The surface in question belongs to a bacterial endoribonuclease L-PSP, where a short strand and its flanking loops lie beside the end of a helix. A nanobody covers this patch. Its effects on binding, like the structures described here, are computed estimates that no experiment has tested.

The target sequence: MRIGIISENYFYSEEDGMTQIQRIDTNARLAEAVIYQGVVYFAGQVPETSVEQNTYEQTKEVLTLIDKLLEKIHSHKRRILNAQIFLANMQDYTLMNQAWDEWVDVQNPPARATVEAKLADPRWKVEIVITAAV

The starting nanobody: EVQLVESGGGLVQPGGSLRLSCAASGFTFSDYNMAWFRQAPGKEREFVAESMKSGSTLYGASVVGRFTMSRDDSKNTVYLQMNSLRAEDTAVYYCAAISSSGSRSDVKYWGQGTLVTVSS

Computed backbone of the complex, before any changes:
């Protein structure tokens, strides 16, 4: 993304792009990604195939899904701004962090919060909500 | 046997419009995301727009709101309508076919490119 300063030509160019909202892979209820002003907001990511496995395996899958989403919109995990992690059980904090620490770009870690929440499917042990720069 | 043939490039004044076309042959068009890239002199190739097989369209920040990409699977053709053109849009524009995996590092086929010059 380009941020224009100084001239009206640059200002118009950046303002045109900065006021647009792009919605990717939508249905009647949600979009998988929404892009506004250089930031992408992804739908919450949950396990799909690892639902019978522990929080470490479920987190690995969720992080893989996040990598695929980032690539689809031409971004990368080094550009993640914020990660909100929801755990079904806070006792799984260490298992989640094991998967996270294997995956995270240690030179460019995101802001992160982890809280306990009852998730929409009782088999889900983790859900992660990501925003990133594009 | 695979061909991506761009057309519609040319010289246009700032504020003007051009419509690029890319006719594809030699592969199953509906299985691919189709994209436009551009390369200005002395710069790296830049993403412009992508029509995903899912039906979504993604634009680069520098062109969103001004450019519109469309796709006609019945004609194996993609279009790029470029409005409100600026000098910074001067580039060779390339059509690309991207595998269904969605990675741009996996562009499978490139077109030859068509030159767009925006100059008063």
């Amino acid at each position: 993304m380009r941020i224009g300063i100084i001239s009206e030509n640059y200002f118009y160019s950046e303002e045109d792009g900065m006021t647009q909202i792009q919605r990717i892979d939508t249905n009647a209820r949600l979009a998988e990604a929404v892009i506004y002003q250089g930031v992408v907001y992804f739908a919450g990511q949950v396990p799909e195939t690892s639902v019978e496995q522990n929080t470490y395996e479920q987190t690995k899958e969720v992080l893989t899904l996040i990598d695929k989403l980032l690539e689809k919109i031409h971004s990368h995990k080094r550009r993640i701004l914020n990660a909100q992690i929801f755990l079904a059980n806070m006792q799984d904090y260490t298992l989640m962090n094991q998967a996270w620490d294997e995956w995270v770009d240690v030179q460019n870690p995101p802001a992160r919060a982890t809280v306990e929440a009852k998730l929409a499917d009782p088999r889900w042990k983790v859900e992660i909500v990501i925003t990133a720069a594009v | 046997e695979v061909q991506l043939v761009e057309s519609g490039g040319g010289l246009v004044q700032p504020g003007g419009s051009l419509r690029l076309s890319c006719a594809a042959s030699g592969f199953t068009f509906s299985d691919y995301n189709m994209a436009w890239f551009r390369q200005a002199p002395g710069k790296e190739r830049e993403f412009v727009a992508e029509s995903m097989k899912s039906g979504s369209t993604l634009y680069g920040a520098s062109v969103v709101g001004r450019f519109t990409m469309s796709r006609d699977d019945s004609k194996n053709t993609v279009y790029l309508q470029m409005n409100s053109l600026r000098a910074e849009d001067t580039a060779v524009y390339y059509c690309a076919a991207i595998s269904s995996s969605g990675s741009r590092s996996d562009v499978k086929y490139w077109g030859q490119g068509t030159l767009v010059t925006v100059s008063s």

Numbering runs sequentially along each chain, without an antibody scheme. At the start, the nanobody's CDR2 lies across the target's Gln22, Ile24 and Asp25, while CDR3 meets Glu71 and His74. Every mutation is in the nanobody, and each variant is made from the baseline, the best design so far.

What does L58F do in CDR2, where Leu58 rests against the target's Ile24 and Ile73? The variant scores below the baseline. No reliable binding pose emerges, so there are no new contacts to read. Phenylalanine is still hydrophobic, but its flat ring may fit these isoleucines less well than leucine does.

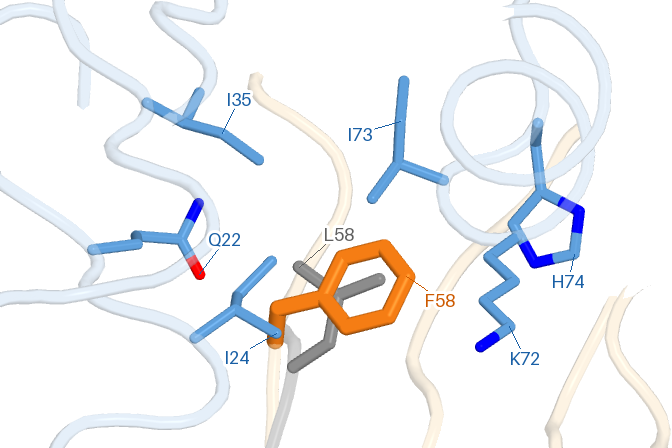
L58F near the target's Ile24 and Ile73, with the old side chain gray, the new one orange and target residues blue. Only one of the repeated predictions is pictured each time, with dashes for its possible hydrogen bonds; the description keeps to bonds found in a majority of the models.

Can E50Q stand in for Glu50, a CDR2 residue that hydrogen-bonds to the target's His74? This one scores below the baseline too, and its placement is uncertain. Glutamine has nearly the same shape but no charge, suggesting that the histidine prefers a carboxylate partner.

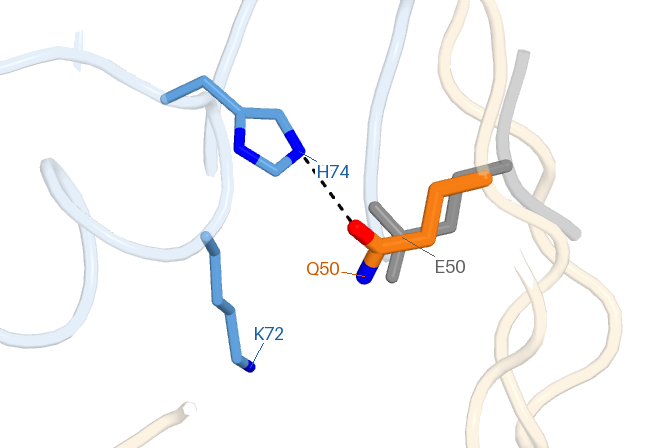
E50Q beside the target's Lys72 and His74.

What about L58G with Y59F? Leu58 touches the target's two isoleucines, while Tyr59 lies against Gln22 and hydrogen-bonds to it through the backbone. The pair scores below the baseline, with no dependable pose. Phenylalanine could keep a backbone bond, so losing the leucine side chain is the likelier cost, though the two mutations are not separated.

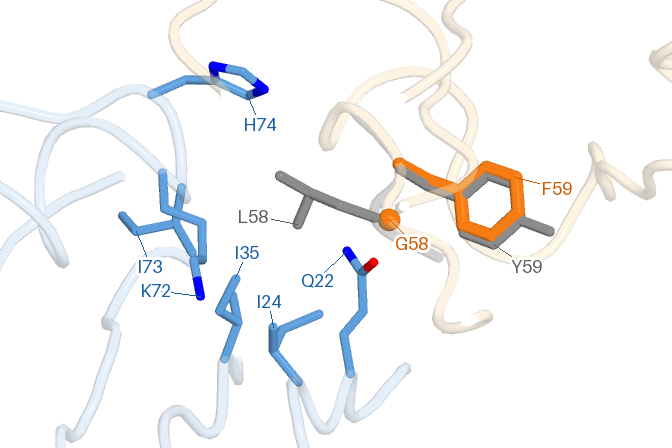
L58G and Y59F laid onto the earlier pose, near the target's Gln22, Ile24 and Ile73.

How do two tyrosines, M52Y and D106Y, fare? Met52 in CDR2 packs against the target's Ile24 and Lys72, and Asp106 in CDR3 has no consistent partner. The result is a score below the baseline. Without a trustworthy pose, it is unclear which ring is responsible.

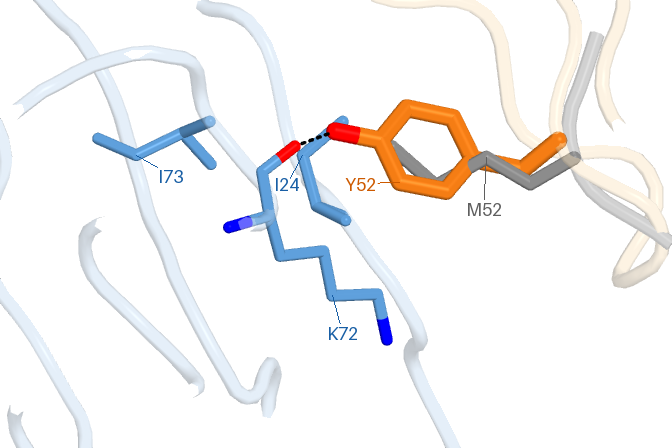
M52Y with the target's Ile24, Lys72 and Ile73.

Next come S103G and R104W in CDR3. What follows when Ser103, which touches and hydrogen-bonds to the target's Glu71, is replaced along with Arg104, which does the same with His74? The variant scores above the baseline and takes its place. The pose shifts: Trp104 lies on the target's Asp67 and Lys68, Gly103 grazes Lys68, and the nanobody's Gly102 gains a backbone hydrogen bond to that lysine. Its Asp106 also comes near Glu71, a potentially unfavorable pairing of like charges. Glycine may let the loop bend so that the indole covers the helix, but this variant cannot divide the credit.

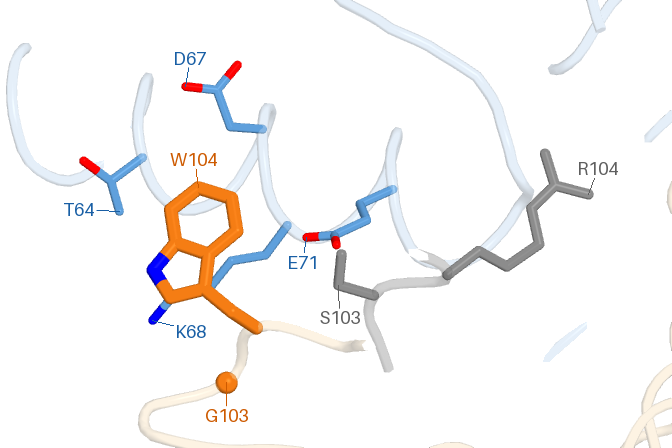
S103G and R104W by the target's Asp67, Lys68 and Glu71, with the old binder laid onto the new pose.

How does L58W fare in place of the leucine on the target's Ile24 and Ile73? It scores above the baseline and is carried forward. Trp58 keeps both contacts and reaches the target's Ile35, His74 and Val134, while the nanobody's Trp104 now touches Thr64. The indole probably spans more of this largely hydrophobic patch. Size alone is no guide, since phenylalanine lost ground here, although that was before CDR3 changed.

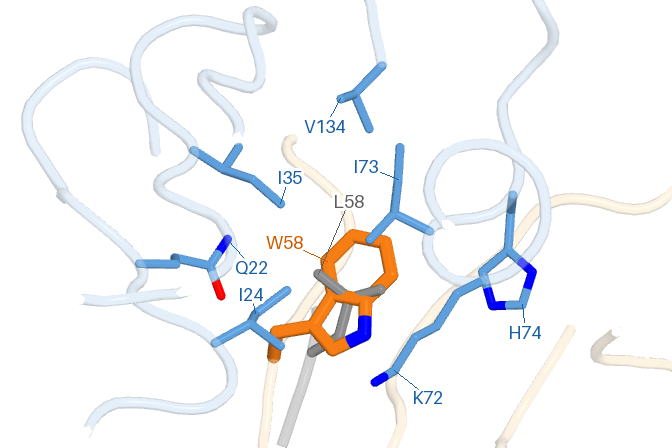
L58W among the target's Ile24, Ile35, Ile73, His74 and Val134.

Is there room for S54T in CDR2, where Ser54 hydrogen-bonds to the target's Asp25? The score falls far below the baseline, and the pose becomes unreliable. Threonine keeps the hydroxyl, but its extra methyl may crowd the turn or steer that group away from the aspartate.

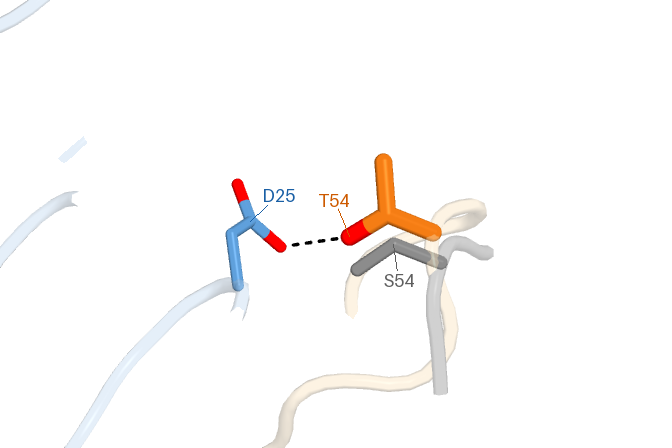
S54T next to the target's Asp25.

What happens with G103Q and W104Y, given that Gly103 only brushes the target's Lys68 and Trp104 covers Thr64, Asp67 and Lys68? Together they score far below the baseline, leaving no convincing pose. Glutamine may restrict the loop, tyrosine may cover too little helix, or both.

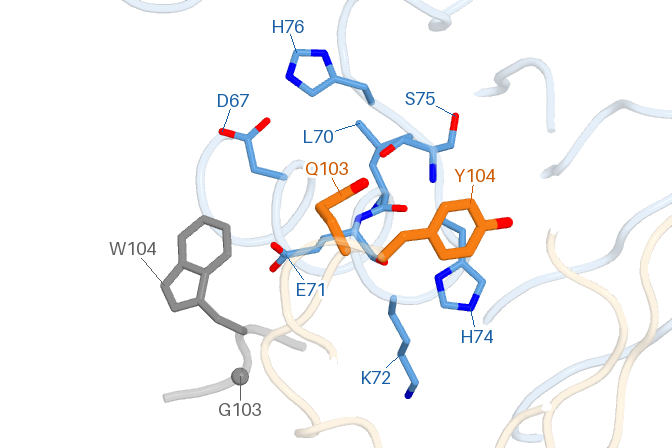
G103Q and W104Y laid onto the earlier pose, near the target's Asp67, Glu71 and His74.

And M52Y by itself, replacing the methionine against the target's Ile24 and Lys72? It scores far below the baseline. Tyr52 keeps both contacts and adds a hydrogen bond to the backbone of Lys72, and the nanobody's Ser56 packs against Asp25. In CDR3, however, Gly102 loses its bond to Lys68, and Trp104 leaves Thr64 and Asp67. The rigid ring seems to gain locally while unseating the other loop.

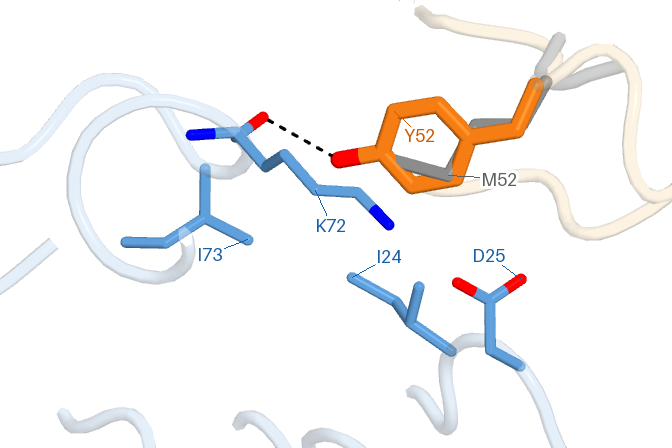
M52Y with the target's Ile24, Asp25 and Lys72.

Does N33D matter, when Asn33 in CDR1 makes no lasting contact with the target? The variant scores above the baseline and succeeds it. Asp33 has no steady partner either, so contacts do not explain the gain. An effect on charge or loop shape is possible.

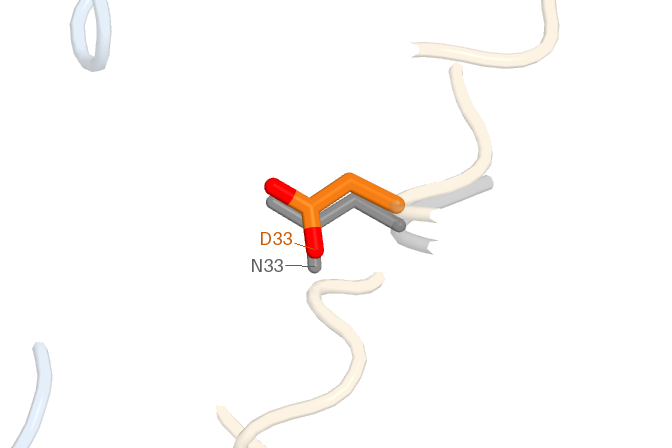
N33D, with no target residue close enough to be drawn.

How does CDR2 take S54D with W58D? Ser54 bonds to the target's Asp25, and Trp58 at this stage covers Ile24, Ile35, Ile73 and His74. This pair lands far below the baseline, with no credible pose. One new carboxylate would face another acid and the other a hydrophobic patch, so either could be costly.

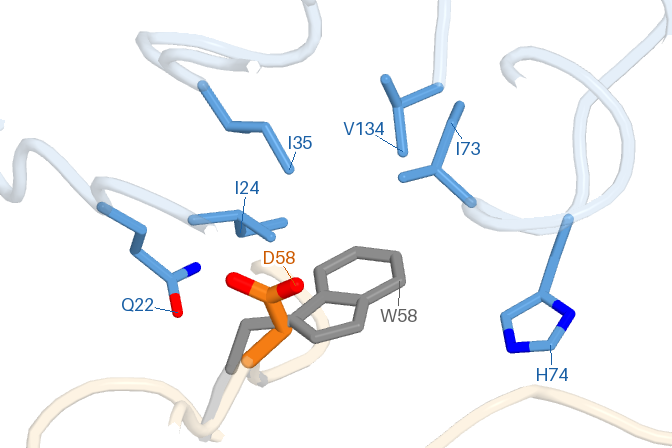
W58D laid onto the earlier pose, near the target's Ile24, Ile35, Ile73 and His74.

What if W104R restores arginine where tryptophan lies on the target's Thr64, Asp67 and Lys68? The reversal scores far below the baseline. Arg104 instead touches Glu71 and bonds to it through the backbone, and the nanobody's Ser105 also packs there. Meanwhile Met52 loses the target's Lys72, and Gly102 its bond to Lys68. Because Gly103 stays, this isolates the tryptophan, whose broad face probably holds the loop on the helix.

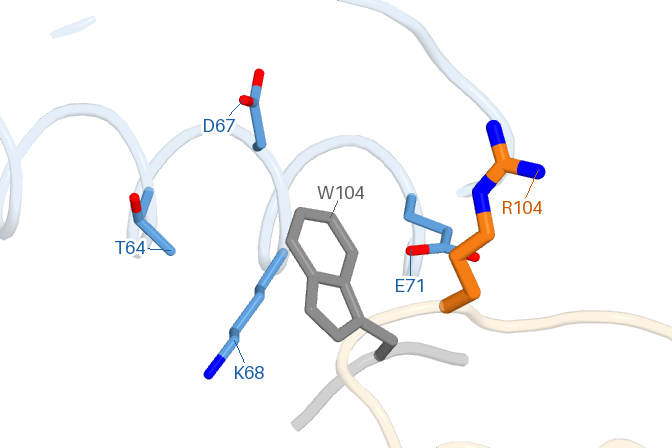
W104R with the target's Thr64, Asp67, Lys68 and Glu71.

Can M52Q take over from the methionine packed on the target's Ile24 and Lys72? Its score is far below the baseline, and its pose is unresolved. Glutamine is similar in length but polar. Taken with tyrosine, this suggests a site that needs both flexibility and nonpolar character.

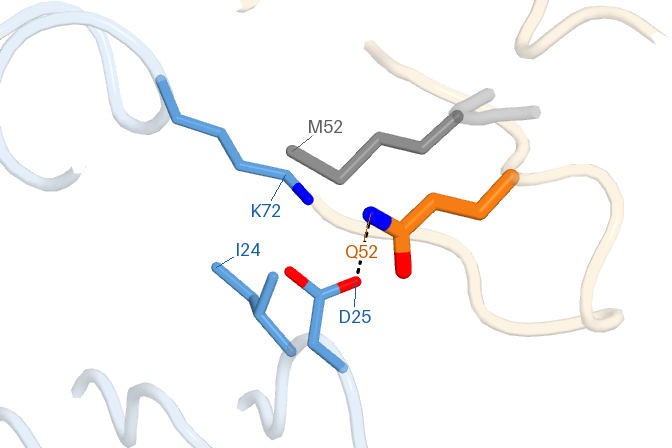
M52Q near the target's Ile24, Asp25 and Lys72.

What does S105N bring to CDR3, where the backbone of Ser105 hydrogen-bonds to the target's Glu71? The variant scores far below the baseline. Asn105 keeps the bond and adds packing against Glu71 and Lys72, so the contacts offer no clear reason for the drop.

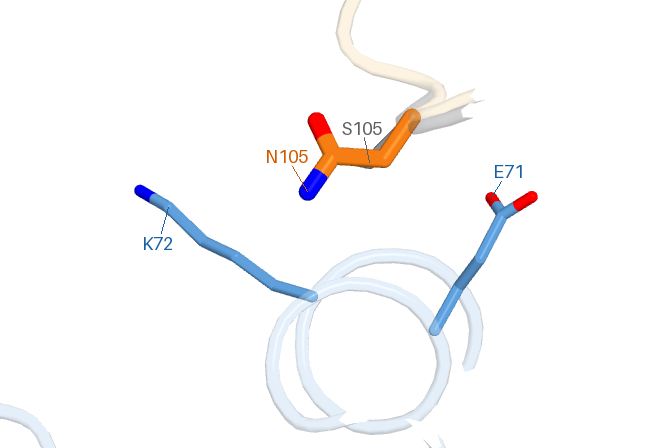
S105N beside the target's Glu71 and Lys72.

How do W104G and S105T fare together, replacing the indole on the target's Thr64, Asp67 and Lys68 and the serine bonded to Glu71? They score far below the baseline. Gly104 only skims Glu71, Thr105 touches it without the backbone bond, and the nanobody's Gly102 loses its bond to Lys68. Removing the indole is a plausible cause, but threonine may contribute.

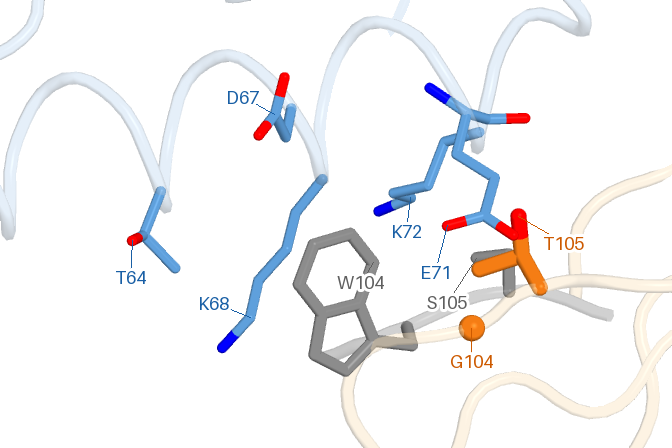
W104G and S105T with the target's Thr64, Asp67, Lys68 and Glu71.

The best design carries N33D, L58W, S103G and R104W. It scores far above the starting nanobody, and its interface is predicted with confidence.

Its sequence: EVQLVESGGGLVQPGGSLRLSCAASGFTFSDYDMAWFRQAPGKEREFVAESMKSGSTWYGASVVGRFTMSRDDSKNTVYLQMNSLRAEDTAVYYCAAISSSGGWSDVKYWGQGTLVTVSS

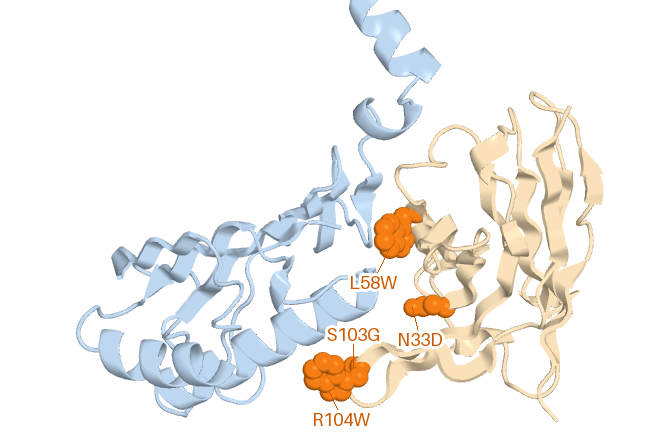
The final complex, with the target pale blue, the binder pale orange and side chains that differ from the start as orange spheres.

For this target, the predictions favor two tryptophans on the binder: Trp58 on the patch around Ile24, Ile35, Ile73 and His74, and Trp104 on the helix at Thr64, Asp67 and Lys68. The second comes with Gly103 and a small Ser105, in a loop whose backbone bonds to Lys68 and Glu71. The binder also does best with flexible, nonpolar Met52 against Ile24 and Lys72, charged Glu50 facing His74, and small Ser54 facing Asp25. Its Ser56 and Tyr59 keep their bonds to Asp25 and Gln22, though neither is tested alone, and Asp33 is favored without touching the target.

The predictions argue against replacing either tryptophan, putting a ring or an amide at 52, neutralizing 50, or enlarging 54 or 105. Even conservative mutations can be costly here, and an added contact does not guarantee stronger predicted binding.